# Reshaping a nanobody against a Cro/C1-type helix-turn-helix protein

An aspartate on a target helix stands out at this site, where lysine, tyrosine and arginine side chains of the starting nanobody converge on it. The target is a Cro/C1-type HTH DNA-binding domain-containing protein from Desulfovibrionaceae.

Target sequence: MSAELFEQTVVEEICRIADEKEINHSQLAKAAFGDAEKSITRWRQIRLPRKTTGKPQALTVADTYRLCEGLGIELGTLMFRASERFKMKQTSPNIQSKNVLKTAPN

Starting nanobody: QVQLQESGGGLVQAGGSLRLSCAASGTDDDPNAMGWYRQAPGKERELVAGIKSYGDTNYADSVKSRFTISRDNAKNTVYLQMNSLKPEDTAVYYCAARFGGNGRYDYWGQGTQVTVSS

Predicted structure:
């Protein structure tokens, strides 16, 4: 669960960086995986649930490196940003547990 | 050719709810962003809600907490759940999508009328 959520956070961060750089999904796929239609499908399968399994294709370290090359960033930069975002997801303000809030004494 | 089709508009009493849908077709690529704009008679078109392919959302202050945007990534479809509707929400609601990297919404639907009666 946590590991899969972290992996999804990495994918989301790649998409966020792409959007910041005004790179669409097809452009990134071609830059990362080669100038072919199958590259667009490969990137889509990493981002979106597949019909056969109901979950995305696993994001490999090699594919992550290629995506960073396509974005023009270092892998370490991506991983740092993703780690920081993952920490924020685990401390979401919408999960203000009553267990965390101390009730003031009457 | 990218096409956006809205549905779900109609007439509803104040305090009621509606759910708008917008489906994108004519492309294999996902939009980087989709959103809803509205235009009331005599007013400028204004952003209501937006959603990015990576899940980030934004809302106009006037609709925060009442409206929720969501997306079905597999279907290139965006939804706008509108709760606690007020007469001032009456407008034509337009779906918009951005596929390119210029930061501007490039594709627009024809619009769907939402009318909230007192």
């Amino acid at each position: 669960m946590s590991a899969e959520l972290f992996e999804q956070t990495v994918v989301e961060e790649i998409c966020r960086i792409a959007d910041e750089k005004e790179i669409n999904h097809s452009q990134l796929a071609k830059a990362a995986f080669g100038d072919a239609e199958k590259s667009i499908t490969r990137w889509r399968q990493i981002r979106l649930p597949r019909k056969t399994t109901g979950k995305p294709q696993a994001l490999t370290v090699a594919d992550t490196y290629r995506l960073c090359e396509g974005l023009g960033i270092e892998l370490g930069t991506l991983m740092f940003r993703a780690s920081e975002r993952f920490k924020m997801k685990q401390t979401s303000p919408n999960i203000q547990s009553k267990n965390v809030l101390k009730t003031a004494p009457n | 050719q990218v096409q956006l089709q809205e549905s779900g508009g109609g007439l509803v009493q104040a305090g009621g709810s509606l759910r708008l849908s917008c489906a994108a077709s004519g492309t294999d690529d996902d939009p980087n962003a989709m959103g809803w704009y509205r235009q009331a008679p005599g007013k400028e078109r204004e952003l209501v809600a937006g959603i990015k392919s990576y899940g980030d959302t934004n809302y106009a202050d006037s609709v925060k907490s009442r409206f929720t945007i969501s997306r079905d990534n597999a279907k290139n479809t965006v939804y706008l759940q509108m709760n606690s509707l007020k007469p001032e929400d009456t407008a034509v609601y337009y779906c918009a999508a951005r596929f390119g990297g210029n930061g501007r919404y490039d594709y627009w639907g024809q619009g769907t009328q939402v009318t909230v009666s007192s």

Nothing here is measured in an assay; all structures and effects on binding are model predictions. Numbering is sequential along each chain and follows no antibody scheme. Every substitution is in the nanobody, and each mutant is compared with the parent sequence, the best design up to that point.

## 1. Y54R

What happens when arginine replaces Tyr54 in CDR2? The tyrosine lies against the target's Glu12, Cys15, Arg16 and Asp19, and hydrogen bonds to Asp19. The substitution is expected to reduce affinity greatly. The mutant cannot be placed reliably on the target, so its contacts are unknown, but a flexible, charged chain is probably a poor stand-in for the ring.

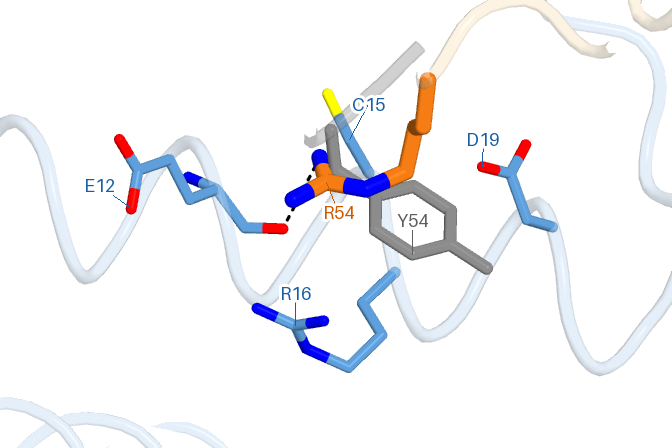
Y54R beside target Glu12, Cys15, Arg16 and Asp19, with the old side chain gray, the new one orange and target residues blue. Dashes in these pictures mark polar contacts in a single prediction; the discussion ignores those that don't recur across predictions.

## 2. D30W+F99S

How does tryptophan in CDR1 fare together with serine in CDR3? Binder Asp30 forms salt bridges with target Arg44 and Arg47, while Phe99 grazes target Asn24. The pair is computed to be unfavorable. Trp30 only brushes target His25 and Leu48, and Ser99 keeps the faint Asn24 contact. The lost salt bridges are a plausible cause, though the substitutions cannot be judged separately.

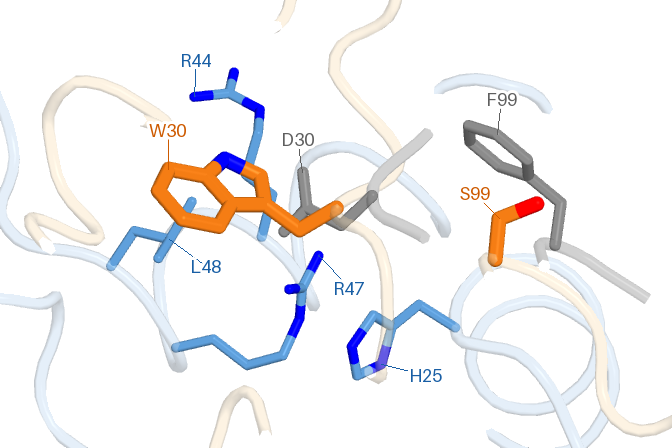
D30W+F99S, with target His25, Arg44, Arg47 and Leu48.

## 3. D29I

What does a hydrophobic residue do at CDR1 position 29, where aspartate hydrogen bonds to target Ser26? Isoleucine is expected to reduce affinity. It finds no lasting contact, and the nanobody shifts. Its side chain cannot accept a hydrogen bond, which likely makes it a poor neighbor for the serine.

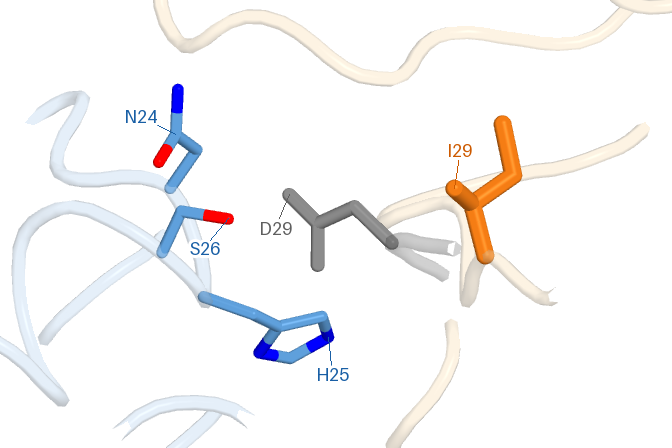
D29I, with target Asn24, His25 and Ser26.

## 4. F99I+G101I

What comes of placing two isoleucines in CDR3? In the parent sequence, Phe99 skims target Asn24 and Gly101 skims target Glu22. Together the substitutions are computed to be unfavorable. The binder moves, with Ile101 resting against Asn24 and Ile99 just reaching it. Branched side chains may constrain the loop, but the contacts do not explain the result.

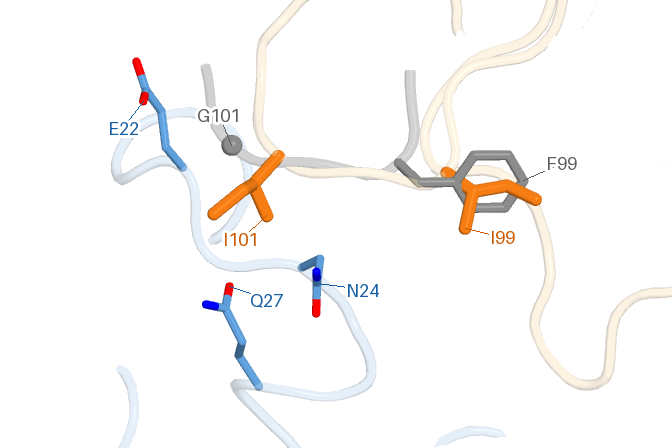
F99I+G101I, with target Glu22, Asn24 and Gln27.

## 5. S53D

How does a negative charge fare at CDR2 position 53? Ser53 makes only glancing contact with target Cys15 and His25. Aspartate is expected to enhance affinity, and S53D enters the parent sequence. In an adjusted pose, Asp53 hydrogen bonds to His25. A compact carboxylate is a good acceptor for a histidine NH, which probably accounts for the gain.

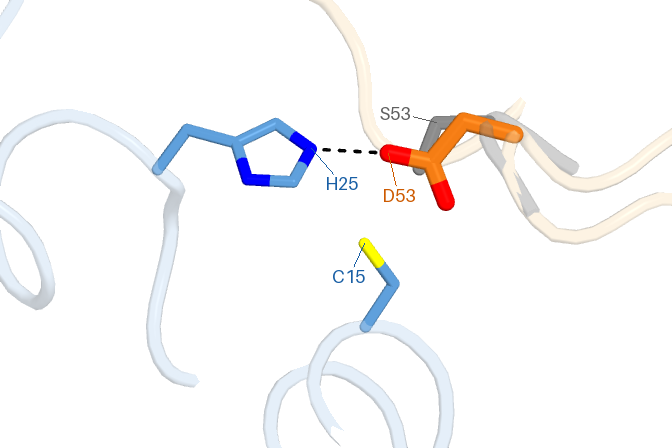
S53D, with target Cys15 and His25.

## 6. F99L

What if leucine replaces Phe99, the CDR3 residue that just reaches target Asn24? The change is computed to be favorable and is carried forward. The nanobody shifts, and Leu99 lightly touches target Asn24 and His25. Such faint contacts offer no clear explanation. Serine and isoleucine at this position come with other substitutions, so they give no clean comparison.

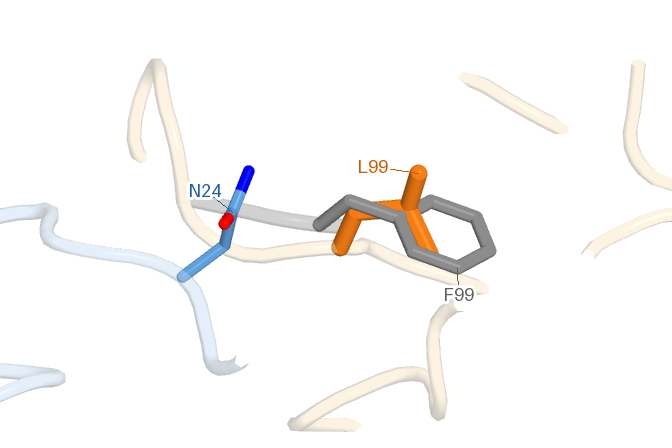
F99L, with target Asn24.

## 7. R98Y

What is the effect of tyrosine in place of Arg98, which links CDR3 to target Asp19 by a salt bridge? This substitution is expected to reduce affinity. Tyr98 merely grazes target Asp19 and Glu22. As the pose changes, binder Lys52 settles against Asp19 and binder Gly101 forms a backbone-to-backbone hydrogen bond with Glu22. These additions apparently fail to repay the lost charge pair.

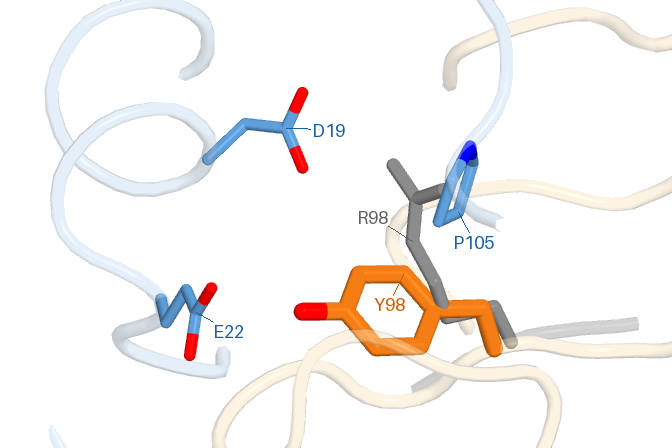
R98Y, with target Asp19, Glu22 and Pro105.

## 8. N102R

What does arginine do at CDR3 position 102, where asparagine brushes target Glu22? Affinity is expected to stay about the same, and the parent sequence stands. Arg102 also only brushes Glu22. No salt bridge forms, suggesting that a nearby opposite charge is not enough without suitable geometry.

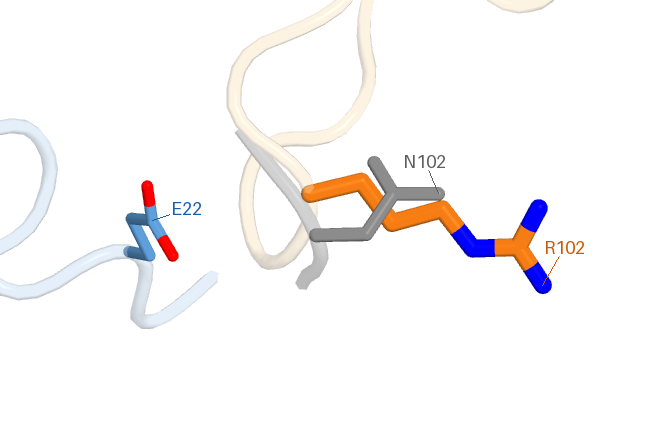
N102R, with target Glu22.

## 9. G101P

How does CDR3 respond to proline at position 101? Gly101 now has light contact with target Glu22, Asn24 and Gln27. The mutant is computed to be unfavorable. Pro101 presses against target Asp19, Glu22, Ile23 and Asn24 in a shifted pose. As in the mutant carrying Ile101, more packing brings no gain, perhaps because the loop needs glycine's small size or backbone freedom.

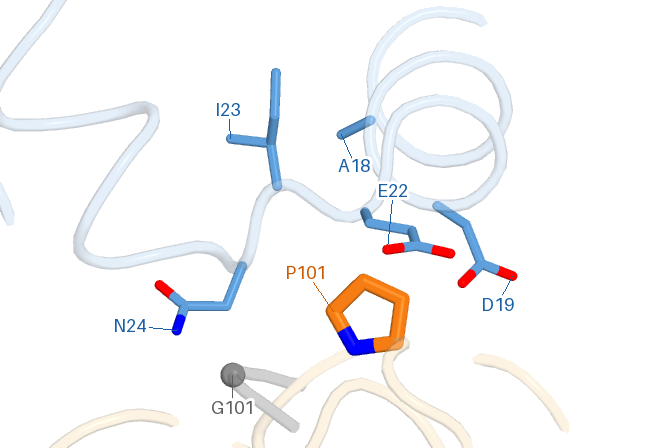
G101P, with the old binder laid onto the new pose, beside target Ala18, Asp19, Glu22, Ile23 and Asn24.

## 10. D29E

What happens when the acid at CDR1 position 29 grows by one carbon? Asp29 rests against target Ser26 and hydrogen bonds to it. Glutamate is computed to be roughly neutral and is not adopted here. Glu29 retains only slight contact with Ser26. Given the isoleucine result, charge or polarity may matter more than that particular hydrogen bond.

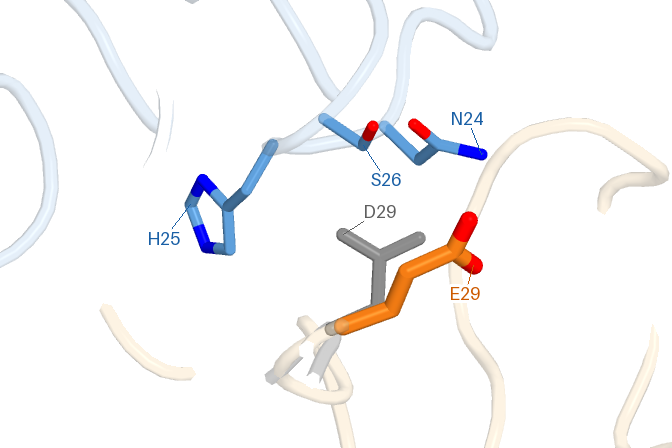
D29E, with target Asn24, His25 and Ser26.

## 11. D30N

What if CDR1's Asp30, the salt-bridge partner of target Arg44 and Arg47, becomes a neutral amide? The substitution is expected to reduce affinity. Asn30 just skims target His25, Arg47 and Leu48. The binder repositions so that its Asp29 meets His25 and pairs with Arg47, while its Asn32 loses a hydrogen bond to target Asp19. Because asparagine nearly matches aspartate in shape, the missing charge is the likely cause.

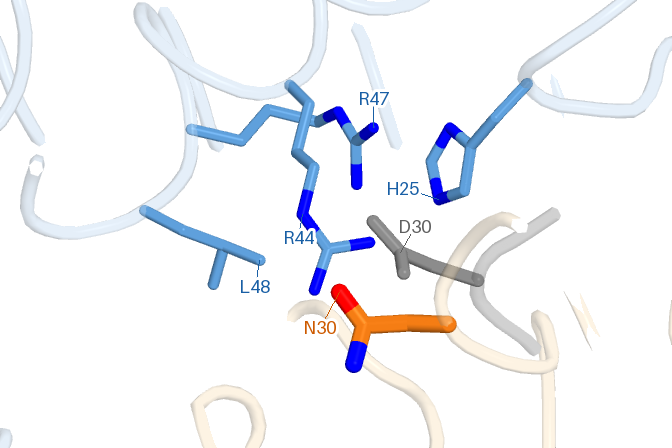
D30N, with target His25, Arg44, Arg47 and Leu48.

## 12. D30Y+D56S

What follows from exchanging an aspartate in each of CDR1 and CDR2? Asp30 pairs with target Arg44 and Arg47, and Asp56 with target Arg16. The combination is computed to be strongly unfavorable. Tyr30 leans on target Leu48, Ser56 has no stable contact, and binder Asn32 loses its hydrogen bond to target Asp19. Giving up salt bridges in both loops probably outweighs the new packing, although each substitution's share is unknown.

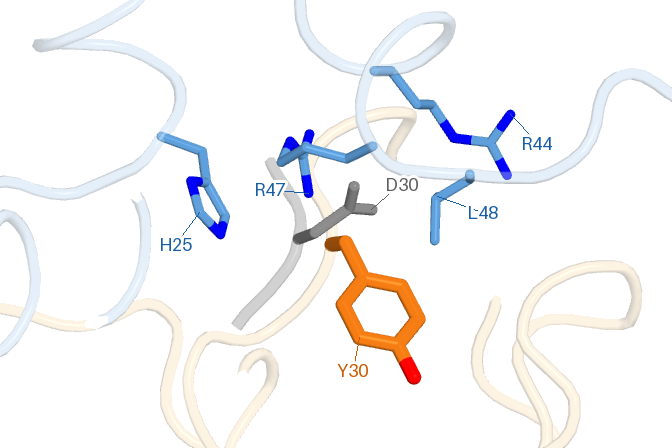
D30Y, with target His25, Arg44, Arg47 and Leu48.

## 13. D53H

How does histidine compare with Asp53, the CDR2 residue that hydrogen bonds to target His25? It is expected to reduce affinity sharply. His53 lies against target Cys15 and Leu48 instead. In the altered pose, binder Asp30 also meets Leu48, and binder Asn32 switches its hydrogen bond from target Asp19 to His25. The ring seems to remove a useful acceptor and disturb its neighbors as well.

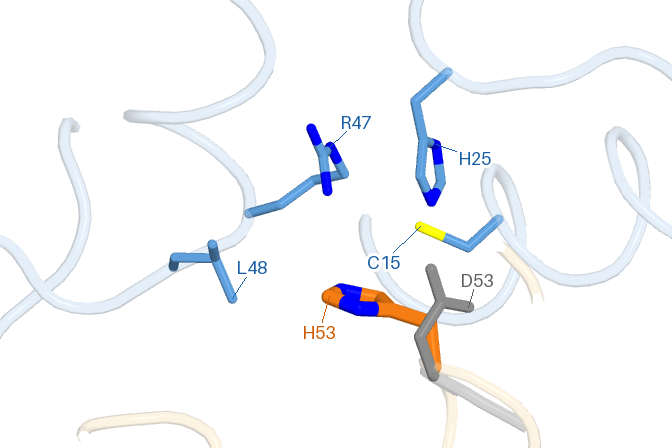
D53H, with target Cys15, His25, Arg47 and Leu48.

## 14. D29E+G50D

What does glutamate at position 29 do alongside a new aspartate in CDR2? Asp29 contacts and hydrogen bonds to target Ser26, whereas Gly50 has no persistent target contact. The pair is expected to enhance affinity, and both substitutions join the parent sequence.

Glu29 rests against Ser26, Asp50 finds no steady partner on the target, and the pose shifts, with binder Lys52 losing its salt bridge to target Asp19. Since D29E alone is about neutral in the same background, the gain appears to need G50D, by itself or in combination. The contacts do not show why.

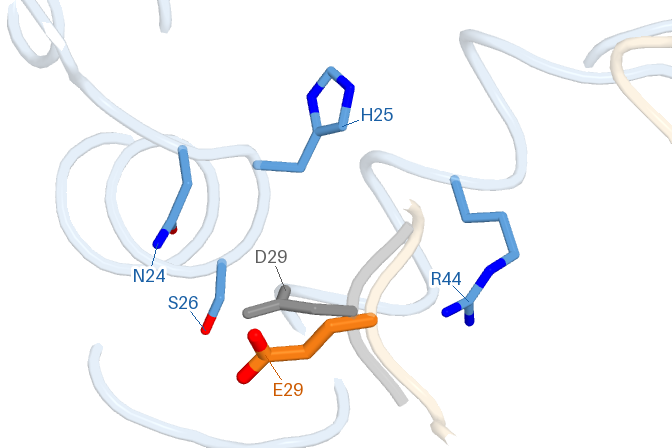
D29E, with target Asn24, His25, Ser26 and Arg44.

## 15. T57K

What does lysine do in place of Thr57, a CDR2 residue without lasting target contact? The change is computed to be about neutral and is left behind. The nanobody shifts, but Lys57 finds no consistent partner either, which probably explains the indifference.

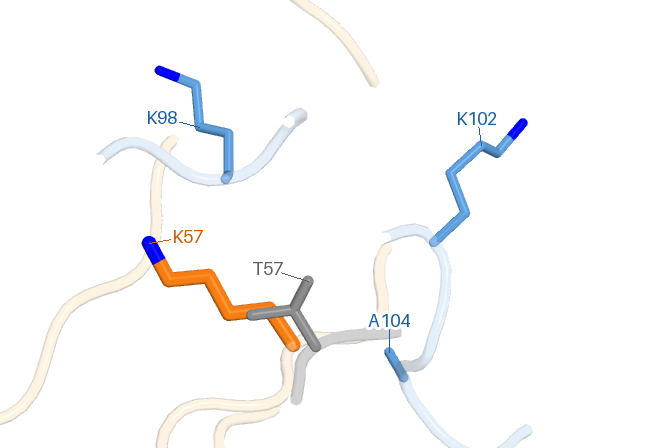
T57K, with target Lys98, Lys102 and Ala104.

## 16. Y54W

How does a larger aromatic ring fare at CDR2 position 54? Tyr54 still lies along target Glu12, Cys15, Arg16 and Asp19, hydrogen bonding to the last. Tryptophan is computed to be highly unfavorable. It covers the same residues, but the hydrogen bond disappears and the binder moves. Taken with the arginine result, this suggests that the helix suits tyrosine's particular combination of ring size and hydroxyl.

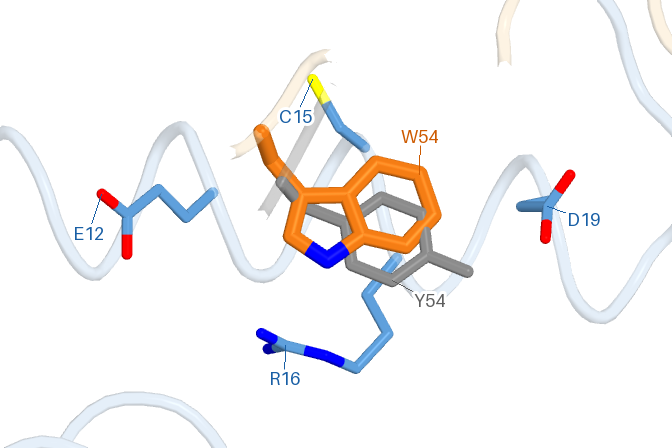
Y54W, with target Glu12, Cys15, Arg16 and Asp19.

## 17. Y59R

What happens when arginine replaces Tyr59, which sits in CDR2 with no stable target contact? Little change in affinity is expected, and the parent sequence is kept. Although the pose moves, Arg59 also stays unengaged, so this position seems to lie outside the working interface.

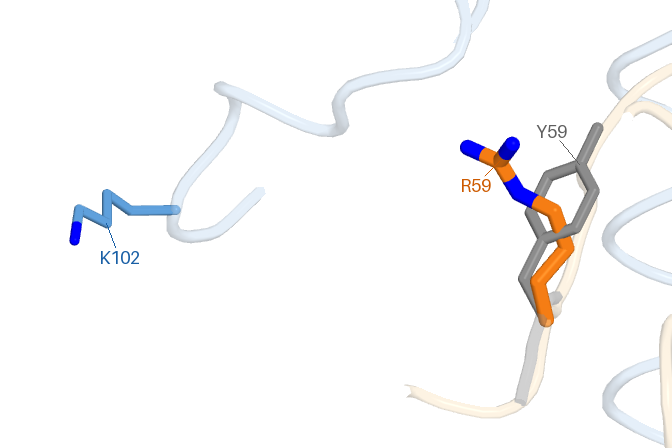
Y59R, with target Lys102.

## 18. D53Y

What does tyrosine do at CDR2 position 53, where aspartate hydrogen bonds to target His25? It is expected to reduce affinity substantially. Tyr53 lies against target Cys15, His25 and Arg47, and hydrogen bonds to Arg47.

The pose changes, and binder Asn32 and Tyr54 lose their existing hydrogen bonds to target Asp19, while binder Asp28 loses its backbone bond to target Arg44. In exchange, Asn32 bonds to the backbone of target Ile23, the Tyr54 backbone bonds to Asp19, and binder Lys52 leans on Asp19. As with histidine, a bulky ring here appears to pull the surrounding polar network out of register.

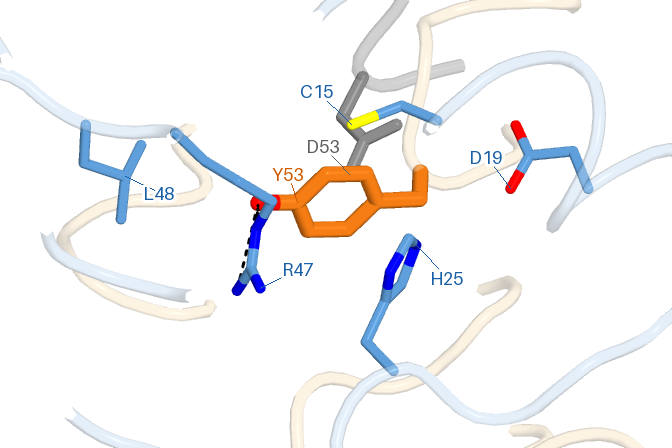
D53Y, with target Cys15, Asp19, His25, Arg47 and Leu48.

## What does this target want from a binder?

The best design carries D29E+G50D+S53D+F99L and is computed to be far more favorable than the starting nanobody, with a confidently predicted interface.

Final sequence: QVQLQESGGGLVQAGGSLRLSCAASGTDEDPNAMGWYRQAPGKERELVADIKDYGDTNYADSVKSRFTISRDNAKNTVYLQMNSLKPEDTAVYYCAARLGGNGRYDYWGQGTQVTVSS

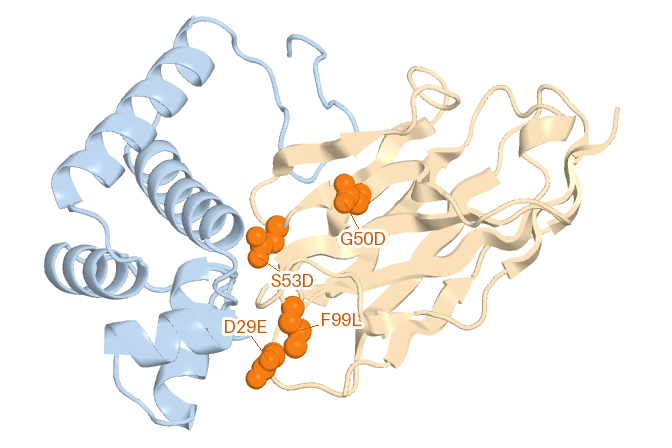
The whole final complex, with the target pale blue, the binder pale orange and the side chains that differ from the start as orange spheres.

The predictions favor a largely polar interface organized around target Asp19. On the binder, that means tyrosine at 54 to lie along the helix and hydrogen bond to Asp19, arginine at 98 to form a salt bridge with it, and a supporting hydrogen bond from Asn32.

They also favor acids facing the target's arginines and histidine: binder Asp30 for Arg44 and Arg47, and the compact Asp53 for His25. Binder Asp56 pairs with target Arg16, though its value is not tested alone. Either acid serves at binder position 29, near target Ser26. Leucine at 99 is preferred to phenylalanine, and aspartate at 50 is favorable alongside Glu29, both for reasons the contacts leave open.

Within the binder, the predictions argue against rings at 53, arginine or tryptophan at 54, removal of the charge at 29, 30 or 98, and proline in place of Gly101. Added positive charge at 57, 59 or 102 makes little computed difference. New packing is not expected to enhance affinity here when it comes at the cost of the established salt bridges and hydrogen bonds.